A proline in a loop near the C terminus of the target, a PIN domain-containing protein, stands out at this site: framework and CDR3 side chains of the starting nanobody both gather around it. Every structure and every binding outcome described here is a computational prediction, with nothing measured.

Target sequence: MVLIDTHIAVFLHGRQIRKLSSEVKVMLDNNDIVLPEMARFELQYLNEIGRIAETPANIIQFLYTEIGLTVSKTPMSRLVDEGILLPWTRDPFDRLICADAQVQNIPLITHDQKILDNLPQACR

Starting nanobody: EVQLVESGGGLVQAGGSLGLSCSASGLTASVLIAGWYRQAPGKQREFVARIIDGEITQYADTVKGRFTISRDNAKNTVYLQMNSLKPEDTAVYYCSSFYPGYGGYWGQGTLVTVSS

Predicted complex (target, then binder):
């Protein structure tokens, strides 16, 4: 299993494969792909402020059909318990996304440099 | 318990070379992602290099062409060869390892000082 962050989900929905590294493409081909609930919530936020045209429901349905994407089932209480331990970011979306990767002990695919600088399971 | 120990740090003149190593103990599972990070005095930690699932490597733009990450699975050891060193490379260097299902781990760091 691998987690993707919000921006990776947007790239995949937009078919922007050129923005992904060769090893990320291999990981996506060989693993079940999961979206954190906090990333699903961030998609709604981005839609509301006009940064993306699509709703989370449409993005998730498209990616479920195309690549088998599912949404993480990690309980919020566990995300908060783990997120408390990640003071190197103050962005609540990133913090709870990283917490999900920590709780599940799985890789996180992200282009966020602060996450890449601080999370051993992060790769781009 | 997983323990990562860095070695090879020291003082080197600008333009010189230095090899770092990171030995892992306490877990027999396969490492998926191993990496090197650095923190200069008064600065935030930054990514330097990573190696994913054997031989796929990624580097920070500031070190591309000068630094090489490699791994010896038999010795459970990750290396960072640093060439053409600059004073800006002065930092504490940390290794990391990520084991799927077990978690990510950090070493204690080794100091690299590059004098002009």
């Amino acid at each position: 299993m691998v987690l993707i962050d919000t921006h990776i989900a947007v790239f995949l929905h937009g078919r922007q494969i050129r923005k992904l590294s060769s090893e990320v493409k291999v990981m996506l081909d060989n693993n079940d792909i999961v979206l954190p609930e906090m990333a699903r919530f961030e998609l709604q936020y981005l839609n509301e402020i006009g940064r993306i045209a699509e709703t989370p429901a449409n993005i998730i349905q498209f990616l479920y059909t195309e690549i088998g994407l599912t949404v993480s089932k990690t309980p919020m209480s566990r995300l908060v318990d783990e997120g408390i331990l990640l003071p190197w970011t103050r962005d609540p979306f990133d913090r709870l996304i990283c917490a999900d990767a920590q709780v599940q002990n799985i890789p996180l695919i992200t282009h966020d440099q602060k996450i890449l600088d601080n999370l051993p399971q992060a790769c781009r | 318990e997983v323990q990562l120990v860095e070695s090879g740090g020291g003082l080197v003149q600008a333009g010189g070379s230095l090899g770092l190593s990171c030995s892992a103990s306490g877990l027999t599972a396969s490492v998926l992602i191993a990496g090197w990070y650095r923190q200069a005095p008064g600065k935030q930690r930054e990514f330097v290099a990573r190696i994913i699932d054997g031989e796929i490597t990624q580097y920070a733009d500031t070190v591309k062409g000068r630094f090489t990450i490699s791994r010896d699975n038999a010795k459970n050891t990750v290396y960072l060869q640093m060439n053409s060193l600059k004073p800006e490379d002065t930092a504490v260097y940390y290794c990391s390892s990520f084991y799927p299902g077990y978690g990510g781990y950090w070493g204690q760091g080794t100091l690299v000082t590059v004098s002009s």

Residues are numbered sequentially along each chain, not by an antibody scheme. The proline is target P120, and binder S96, F98 and W106 lie against it. F98 also covers target N105, I106, P107 and Q121, while binder G101 pairs its backbone with that of N105. In CDR1, L32 meets target P107, and I33 meets Q121 and C123. In CDR2, R50 and Q58 hydrogen-bond to the backbone of the target's C-terminal stretch, and I56 rests on E23 in a target helix. Framework Y37 and F47 contact target D117. Each design modifies the parent sequence, meaning the best one so far.

## Design 1: G104A

Binder G104, in CDR3, only grazes target P120. With alanine here, the design ranks better. The added methyl group sits against the proline ring, and although binder F98 gives up its own contact with P120, filling this small gap probably compensates. G104A enters the parent sequence.

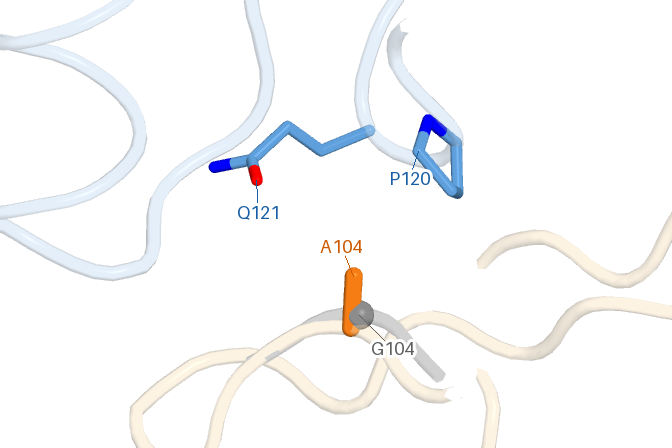
G104A beside target P120 and Q121, with the old side chain in gray, the new one in orange and target residues in blue. Throughout, dashed lines are the polar contacts of just the one model drawn; only those that persist from model to model count as bonds in the text.

## Design 2: I52V

In the parent sequence, CDR2 residue I52 lies against target E23 and C123. Shortening it to valine is predicted to weaken binding. V52 still reaches E23 but no longer C123, though that loss alone need not be the cause. Isoleucine stays.

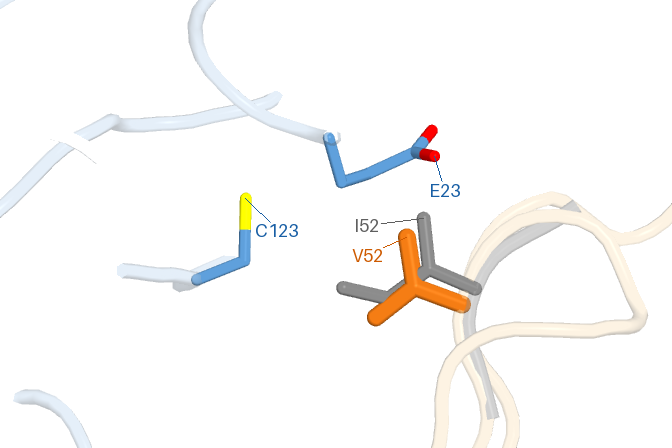
I52V with target E23 and C123.

## Design 3: I56N, F98N, G101L

Binder I56 touches target E23, F98 spans N105, I106, P107 and Q121, and G101 bonds to the N105 backbone. The design ranks far worse and is dropped. The nanobody cannot be placed reliably, so there are no new contacts to read. Losing the broad aromatic surface of F98 is a plausible cause, but the three changes cannot be separated.

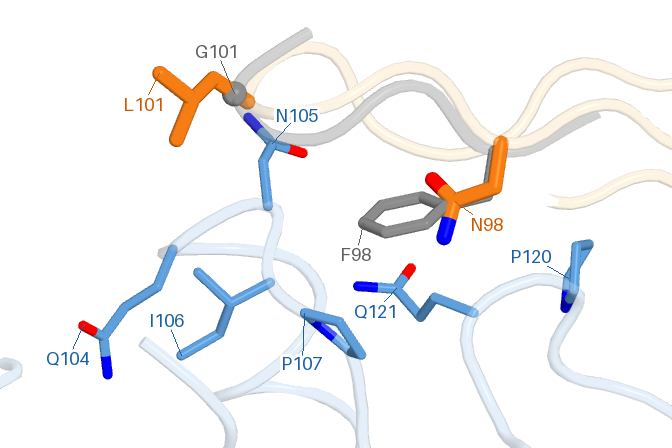
F98N and G101L laid onto the parent's pose, near target N105, I106, P107 and Q121.

## Design 4: I52G

This change removes the binder side chain that lies against target E23 and C123. The ranking is about level, and the parent sequence is kept. G52 hardly reaches E23 and binder L32 leaves target P107, but binder R50 gains a salt bridge to E23. That charge pair, which valine does not bring, may offset the lost packing and explain why the larger truncation costs less.

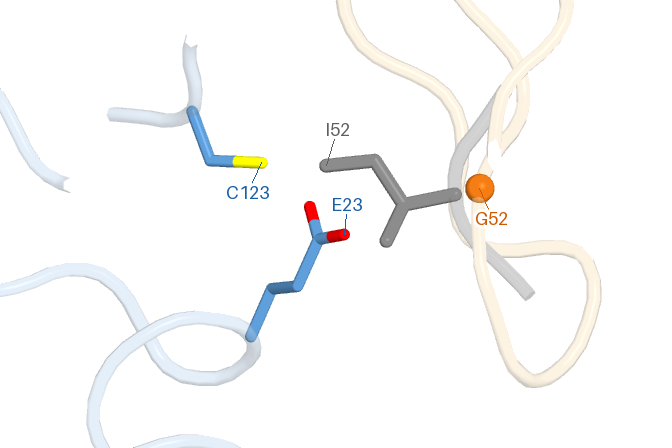
I52G next to target E23 and C123.

## Design 5: I33T, R50L, S96G

Binder I33 contacts target Q121 and C123, R50 bonds to the L116 backbone and leans on C123, and S96 touches P120. Together the changes are predicted to weaken binding greatly. No dependable pose emerges. Each change removes bulk or hydrogen-bond donors facing the target's C-terminal stretch, so the damage may be cumulative.

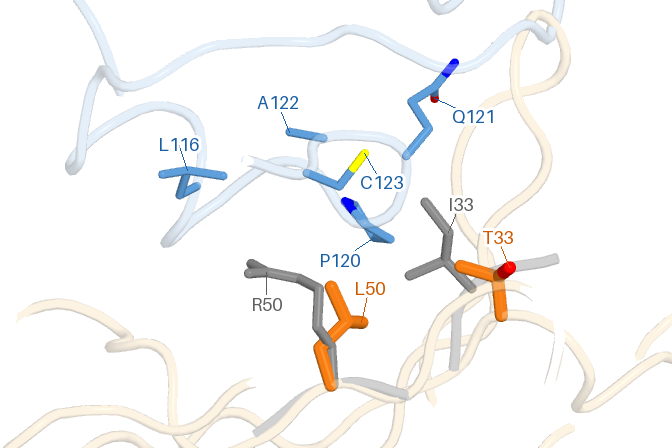
R50L and I33T laid onto the parent's pose, with target L116, Q121, A122 and C123.

## Design 6: L32Y, I56L, P100V

Binder L32 rests on target P107 and I56 on E23, while P100 just brushes N105. This combination ranks better. Y32 keeps P107 and extends to target M27, and L56 keeps E23 and adds V26. V100 remains marginal, near N105 and P107, and a hydrogen bond from binder R45 to target N118 disappears. Wider coverage of the helix's nonpolar side chains is the likely gain, though no single change can be credited. All three join the parent sequence.

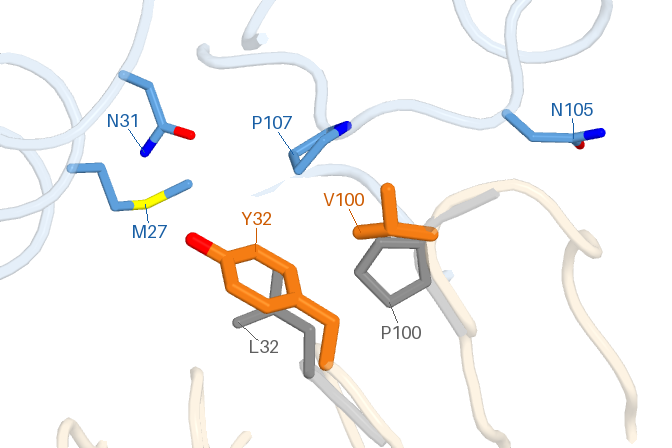
L32Y and P100V with target M27, N31, N105 and P107.

## Design 7: A104W

The methyl group of binder A104 sits on target P120. Tryptophan in its place ranks far worse. The prediction no longer settles on a trustworthy complex, which suggests that an indole is much too large for the space beside the proline.

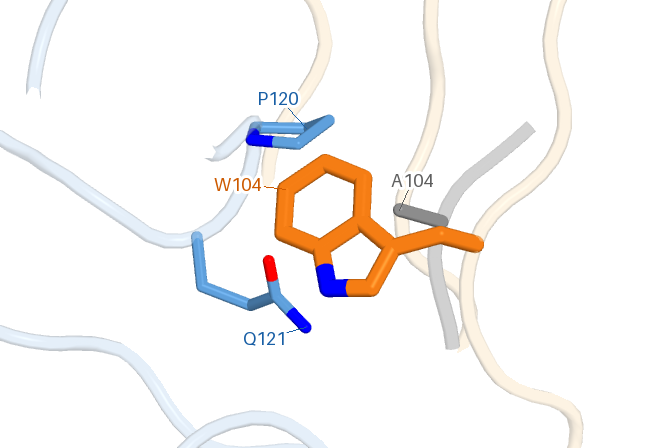
A104W beside target P120 and Q121.

## Design 8: G103E

Binder G103 makes only glancing contact with target N105. Glutamate here is predicted to weaken binding sharply. E103 gains a hydrogen bond to N105 through its backbone, so the contacts do not explain the result. CDR3 may need glycine's flexibility at this point, or may tolerate the charge poorly.

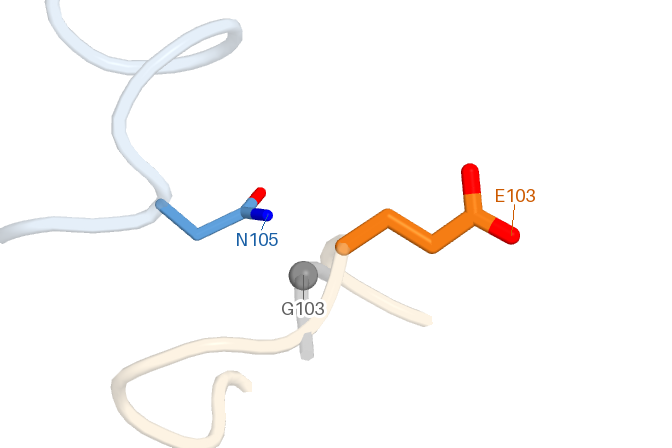
G103E with target N105.

## Design 9: A104M

A long, flexible side chain replaces the binder alanine that touches target P120. The design ranks far worse. M104 contacts target L119 as well as P120, yet the extra reach does not pay. Taken with glycine and tryptophan, this points to a space that suits a methyl group, where larger side chains probably disturb the fit. Alanine stays.

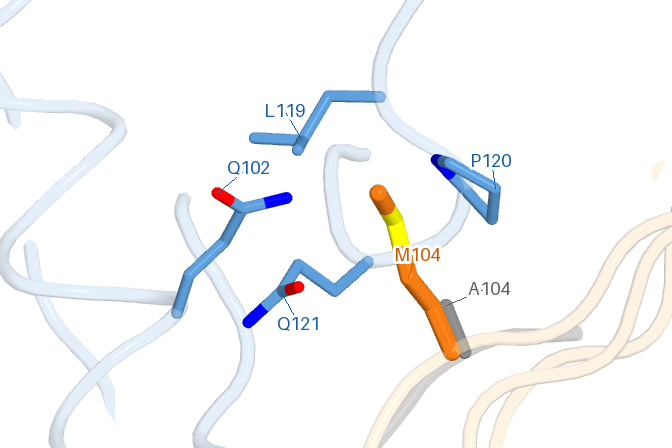
A104M among target Q102, L119, P120 and Q121.

## Design 10: F98Q

The ring of binder F98 covers target N105, I106, P107 and Q121. Predicted binding is much weaker with glutamine. Q98 hydrogen-bonds to the backbone and side chain of N105 and still touches Q121, but lets go of I106 and P107.

The effects spread. Binder I33 picks up target P107, R45 bonds to N118 and Y99 to N105. Meanwhile binder Y32 loses target M27, Q58 loses its bond to E23, and G101 loses its backbone pairing with N105. The new polar contacts seem a poor exchange for a nonpolar ring that seats the whole interface.

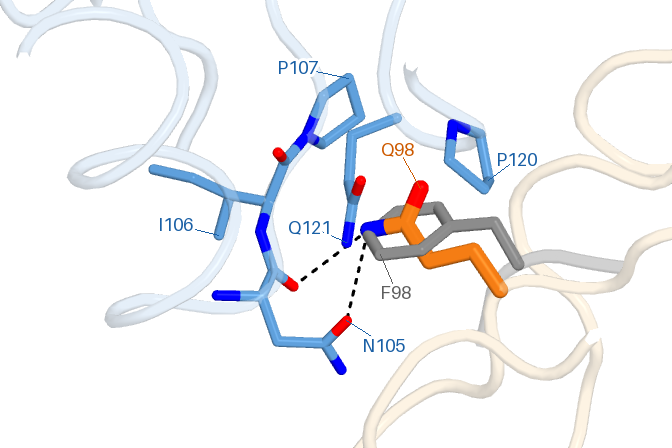
F98Q with target N105, I106, P107, P120 and Q121.

## Design 11: R50F

Binder R50 now donates a hydrogen bond to the backbone of target A122 and lies along C123. The phenylalanine variant ranks far worse. F50 preserves the C123 contact but has no donor for the backbone carbonyl, and binder Q58 loses its bond to target E23. Packing alone is apparently insufficient here.

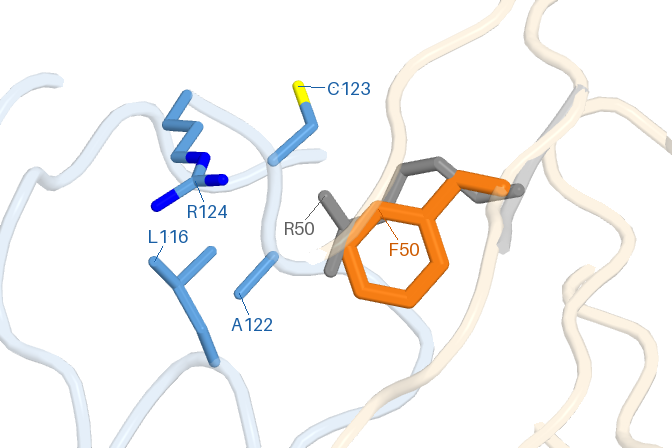
R50F near target L116, A122, C123 and R124.

## Design 12: T57W, F98Y, Y102H

Binder T57 and Y102 skim target E23 and N105 respectively, while F98 covers N105 through P107 and Q121. The set is predicted to weaken binding greatly. W57 and H102 stay peripheral. Y98 retains the ring contacts, adds target P120, and hydrogen-bonds to N105 and the I106 backbone.

As with F98Q, however, binder Y32 leaves target M27, and Q58 and G101 lose their bonds to E23 and N105. A polar group at position 98 may shift the nanobody's seating, though the other two changes could contribute.

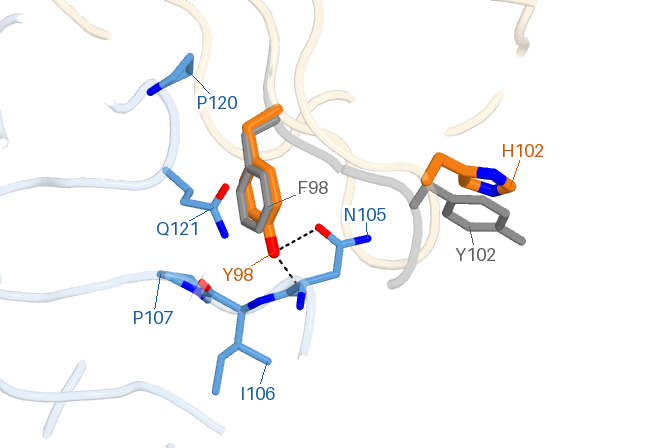
F98Y and Y102H with target N105, I106, P107, P120 and Q121.

## Design 13: R50Y, L56H, Y102T

Binder R50 engages target A122 and C123, L56 lies on E23 and V26, and Y102 grazes N105. The result ranks far worse than the parent sequence. Y50 keeps C123 and bonds to the backbone of target R124 instead of A122, while binder Q58 loses its own bond to R124 and its packing against E23. H56 misses V26, and T102 gains a backbone bond to N105. Disrupted CDR2 contacts are a likely cause, without any one change being isolated.

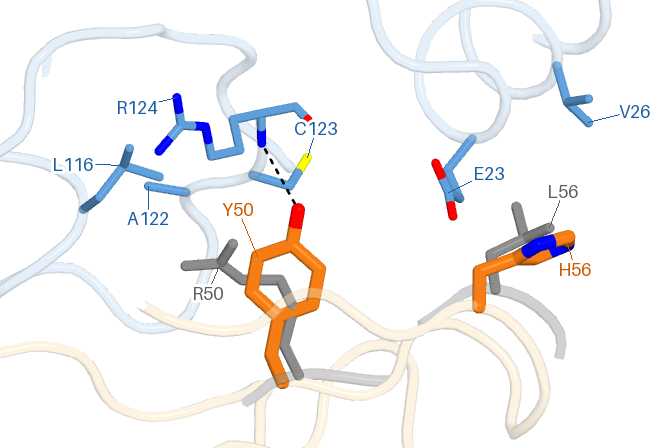
R50Y and L56H with target E23, V26, A122, C123 and R124.

## Design 14: I52R, G101D, Y102H

Binder I52 now sits against target M27 and C123, G101 pairs with the N105 backbone, and Y102 lies at the edge of N105. A large loss of binding is predicted. The pose is too uncertain to interpret. Arginine may be ill suited to those nonpolar neighbours, and aspartate may strain the glycine-rich loop, but both are conjecture.

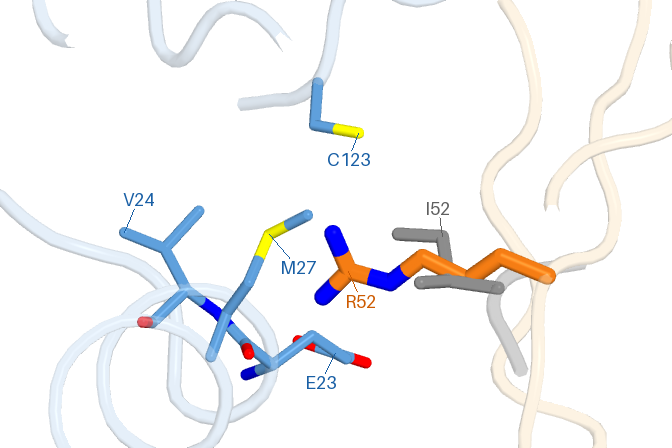
I52R near target E23, V24, M27 and C123.

## Design 15: Y102P

Binder Y102, in faint contact with target N105, becomes proline. This ranks worse. P102 is just as peripheral, and contacts appear elsewhere: binder R50 bonds to the target L116 backbone, F98 reaches P120, and G101 gains a backbone bond to N105. These gains do not account for the decline, which may reflect proline's constraint on the CDR3 backbone.

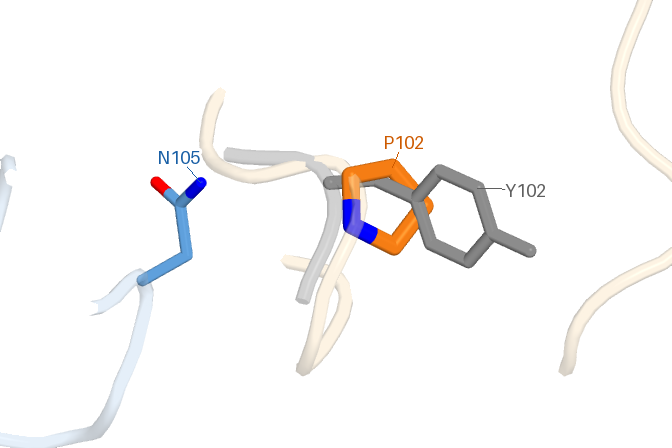
Y102P beside target N105.

## Design 16: R50K, F98H, G101S

Binder R50 holds target A122 and C123, F98 covers the patch around I106 and P107, and G101 pairs with N105. The changes are predicted to weaken binding substantially. K50 bonds to the backbones of target P120 and A122 but leaves C123. H98 bonds to N105 but loses P107, and S101 gives up the backbone pairing.

Binder I33 takes up P107, and Y99 and V100 bond to N105, while Y32 loses target M27 and Q58 its bond to E23. The resemblance to F98Q makes position 98 a suspect, although the blame cannot be divided.

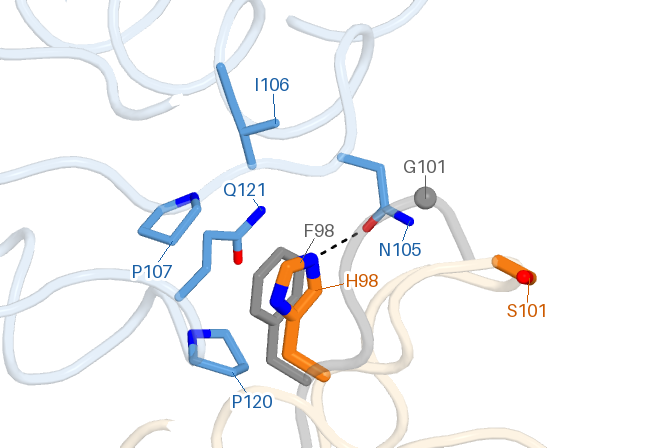
F98H and G101S with target N105, I106, P107, P120 and Q121.

## Design 17: Y102V

Valine replaces the binder tyrosine that skims target N105. Predicted binding is essentially unchanged. V102 makes the same slight contact, so the aromatic ring seems dispensable, consistent with a backbone explanation for proline's penalty. The parent sequence keeps Y102.

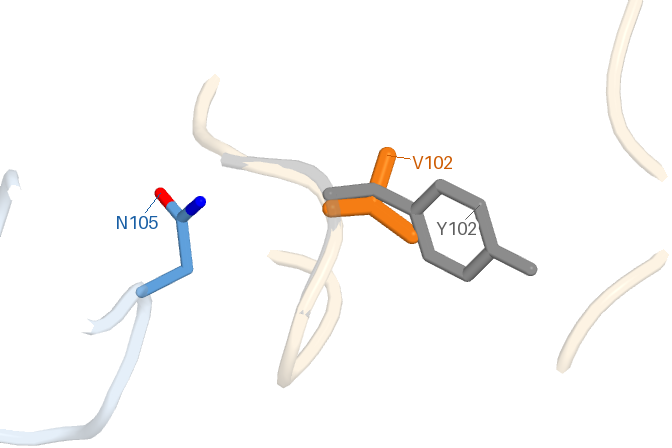
Y102V beside target N105.

## Design 18: Y99L

Binder Y99 scarcely reaches target N105. With leucine, the design ranks about the same, and the change is not carried forward. L99 is equally marginal, suggesting that this side chain contributes little to the interface.

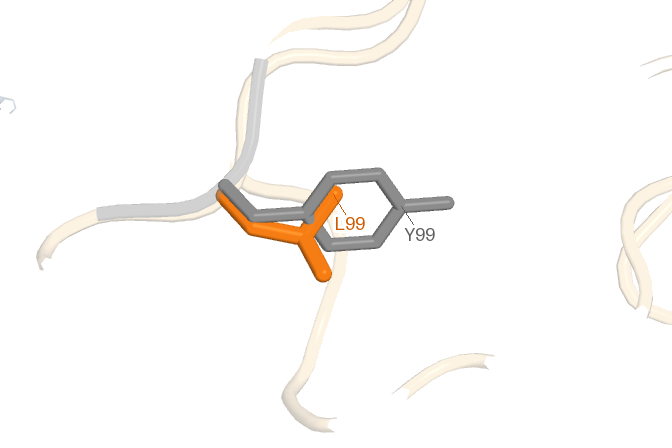
Y99L, with no target residue close enough to be drawn.

## What the predictions favor

The best sequence overall is design 6, which carries L32Y, I56L, P100V and G104A. It ranks far better than the starting nanobody, and its interface is predicted with confidence.

Final nanobody: EVQLVESGGGLVQAGGSLGLSCSASGLTASVYIAGWYRQAPGKQREFVARIIDGELTQYADTVKGRFTISRDNAKNTVYLQMNSLKPEDTAVYYCSSFYVGYGAYWGQGTLVTVSS

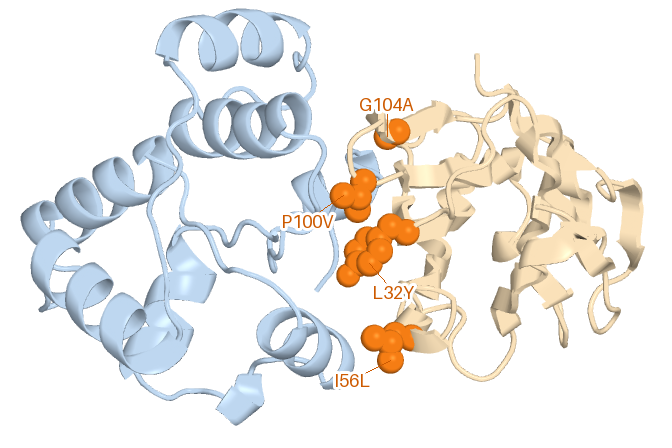
The whole final complex, with the target in pale blue, the binder in pale orange and side chains that differ from the start as orange spheres.

Around target P120, the predictions favor a close fit from binder S96, W106 and a small nonpolar residue at 104. Alanine outranks glycine there, while methionine and tryptophan fall far behind. Over target N105, I106, P107 and Q121, they favor phenylalanine at binder position 98, with G101 pairing to the N105 backbone and glycine retained at 103. Every design with a more polar residue at 98 ranks far worse, though only glutamine is tested alone.

Along the target's C-terminal stretch, the favored binder has arginine at 50, which both donates to the backbone and lies against C123. Binder Q58 links target R124 and E23, I33 covers Q121, and Y37 and F47 hold D117. On the helix bearing target V26 and M27, the predictions favor hydrophobic coverage from binder Y32, I52 and L56, with the caveat that Y32 and L56 arrive together with V100.

Binder positions 99 and 102 are more forgiving, accepting leucine and valine respectively. The changes to avoid are bulk at 104, polar groups at 98, an aromatic at 50, valine at 52, glutamate at 103 and proline at 102. Extra hydrogen bonds to target N105 are a poor guide, since they repeatedly appear in designs with weaker predicted binding.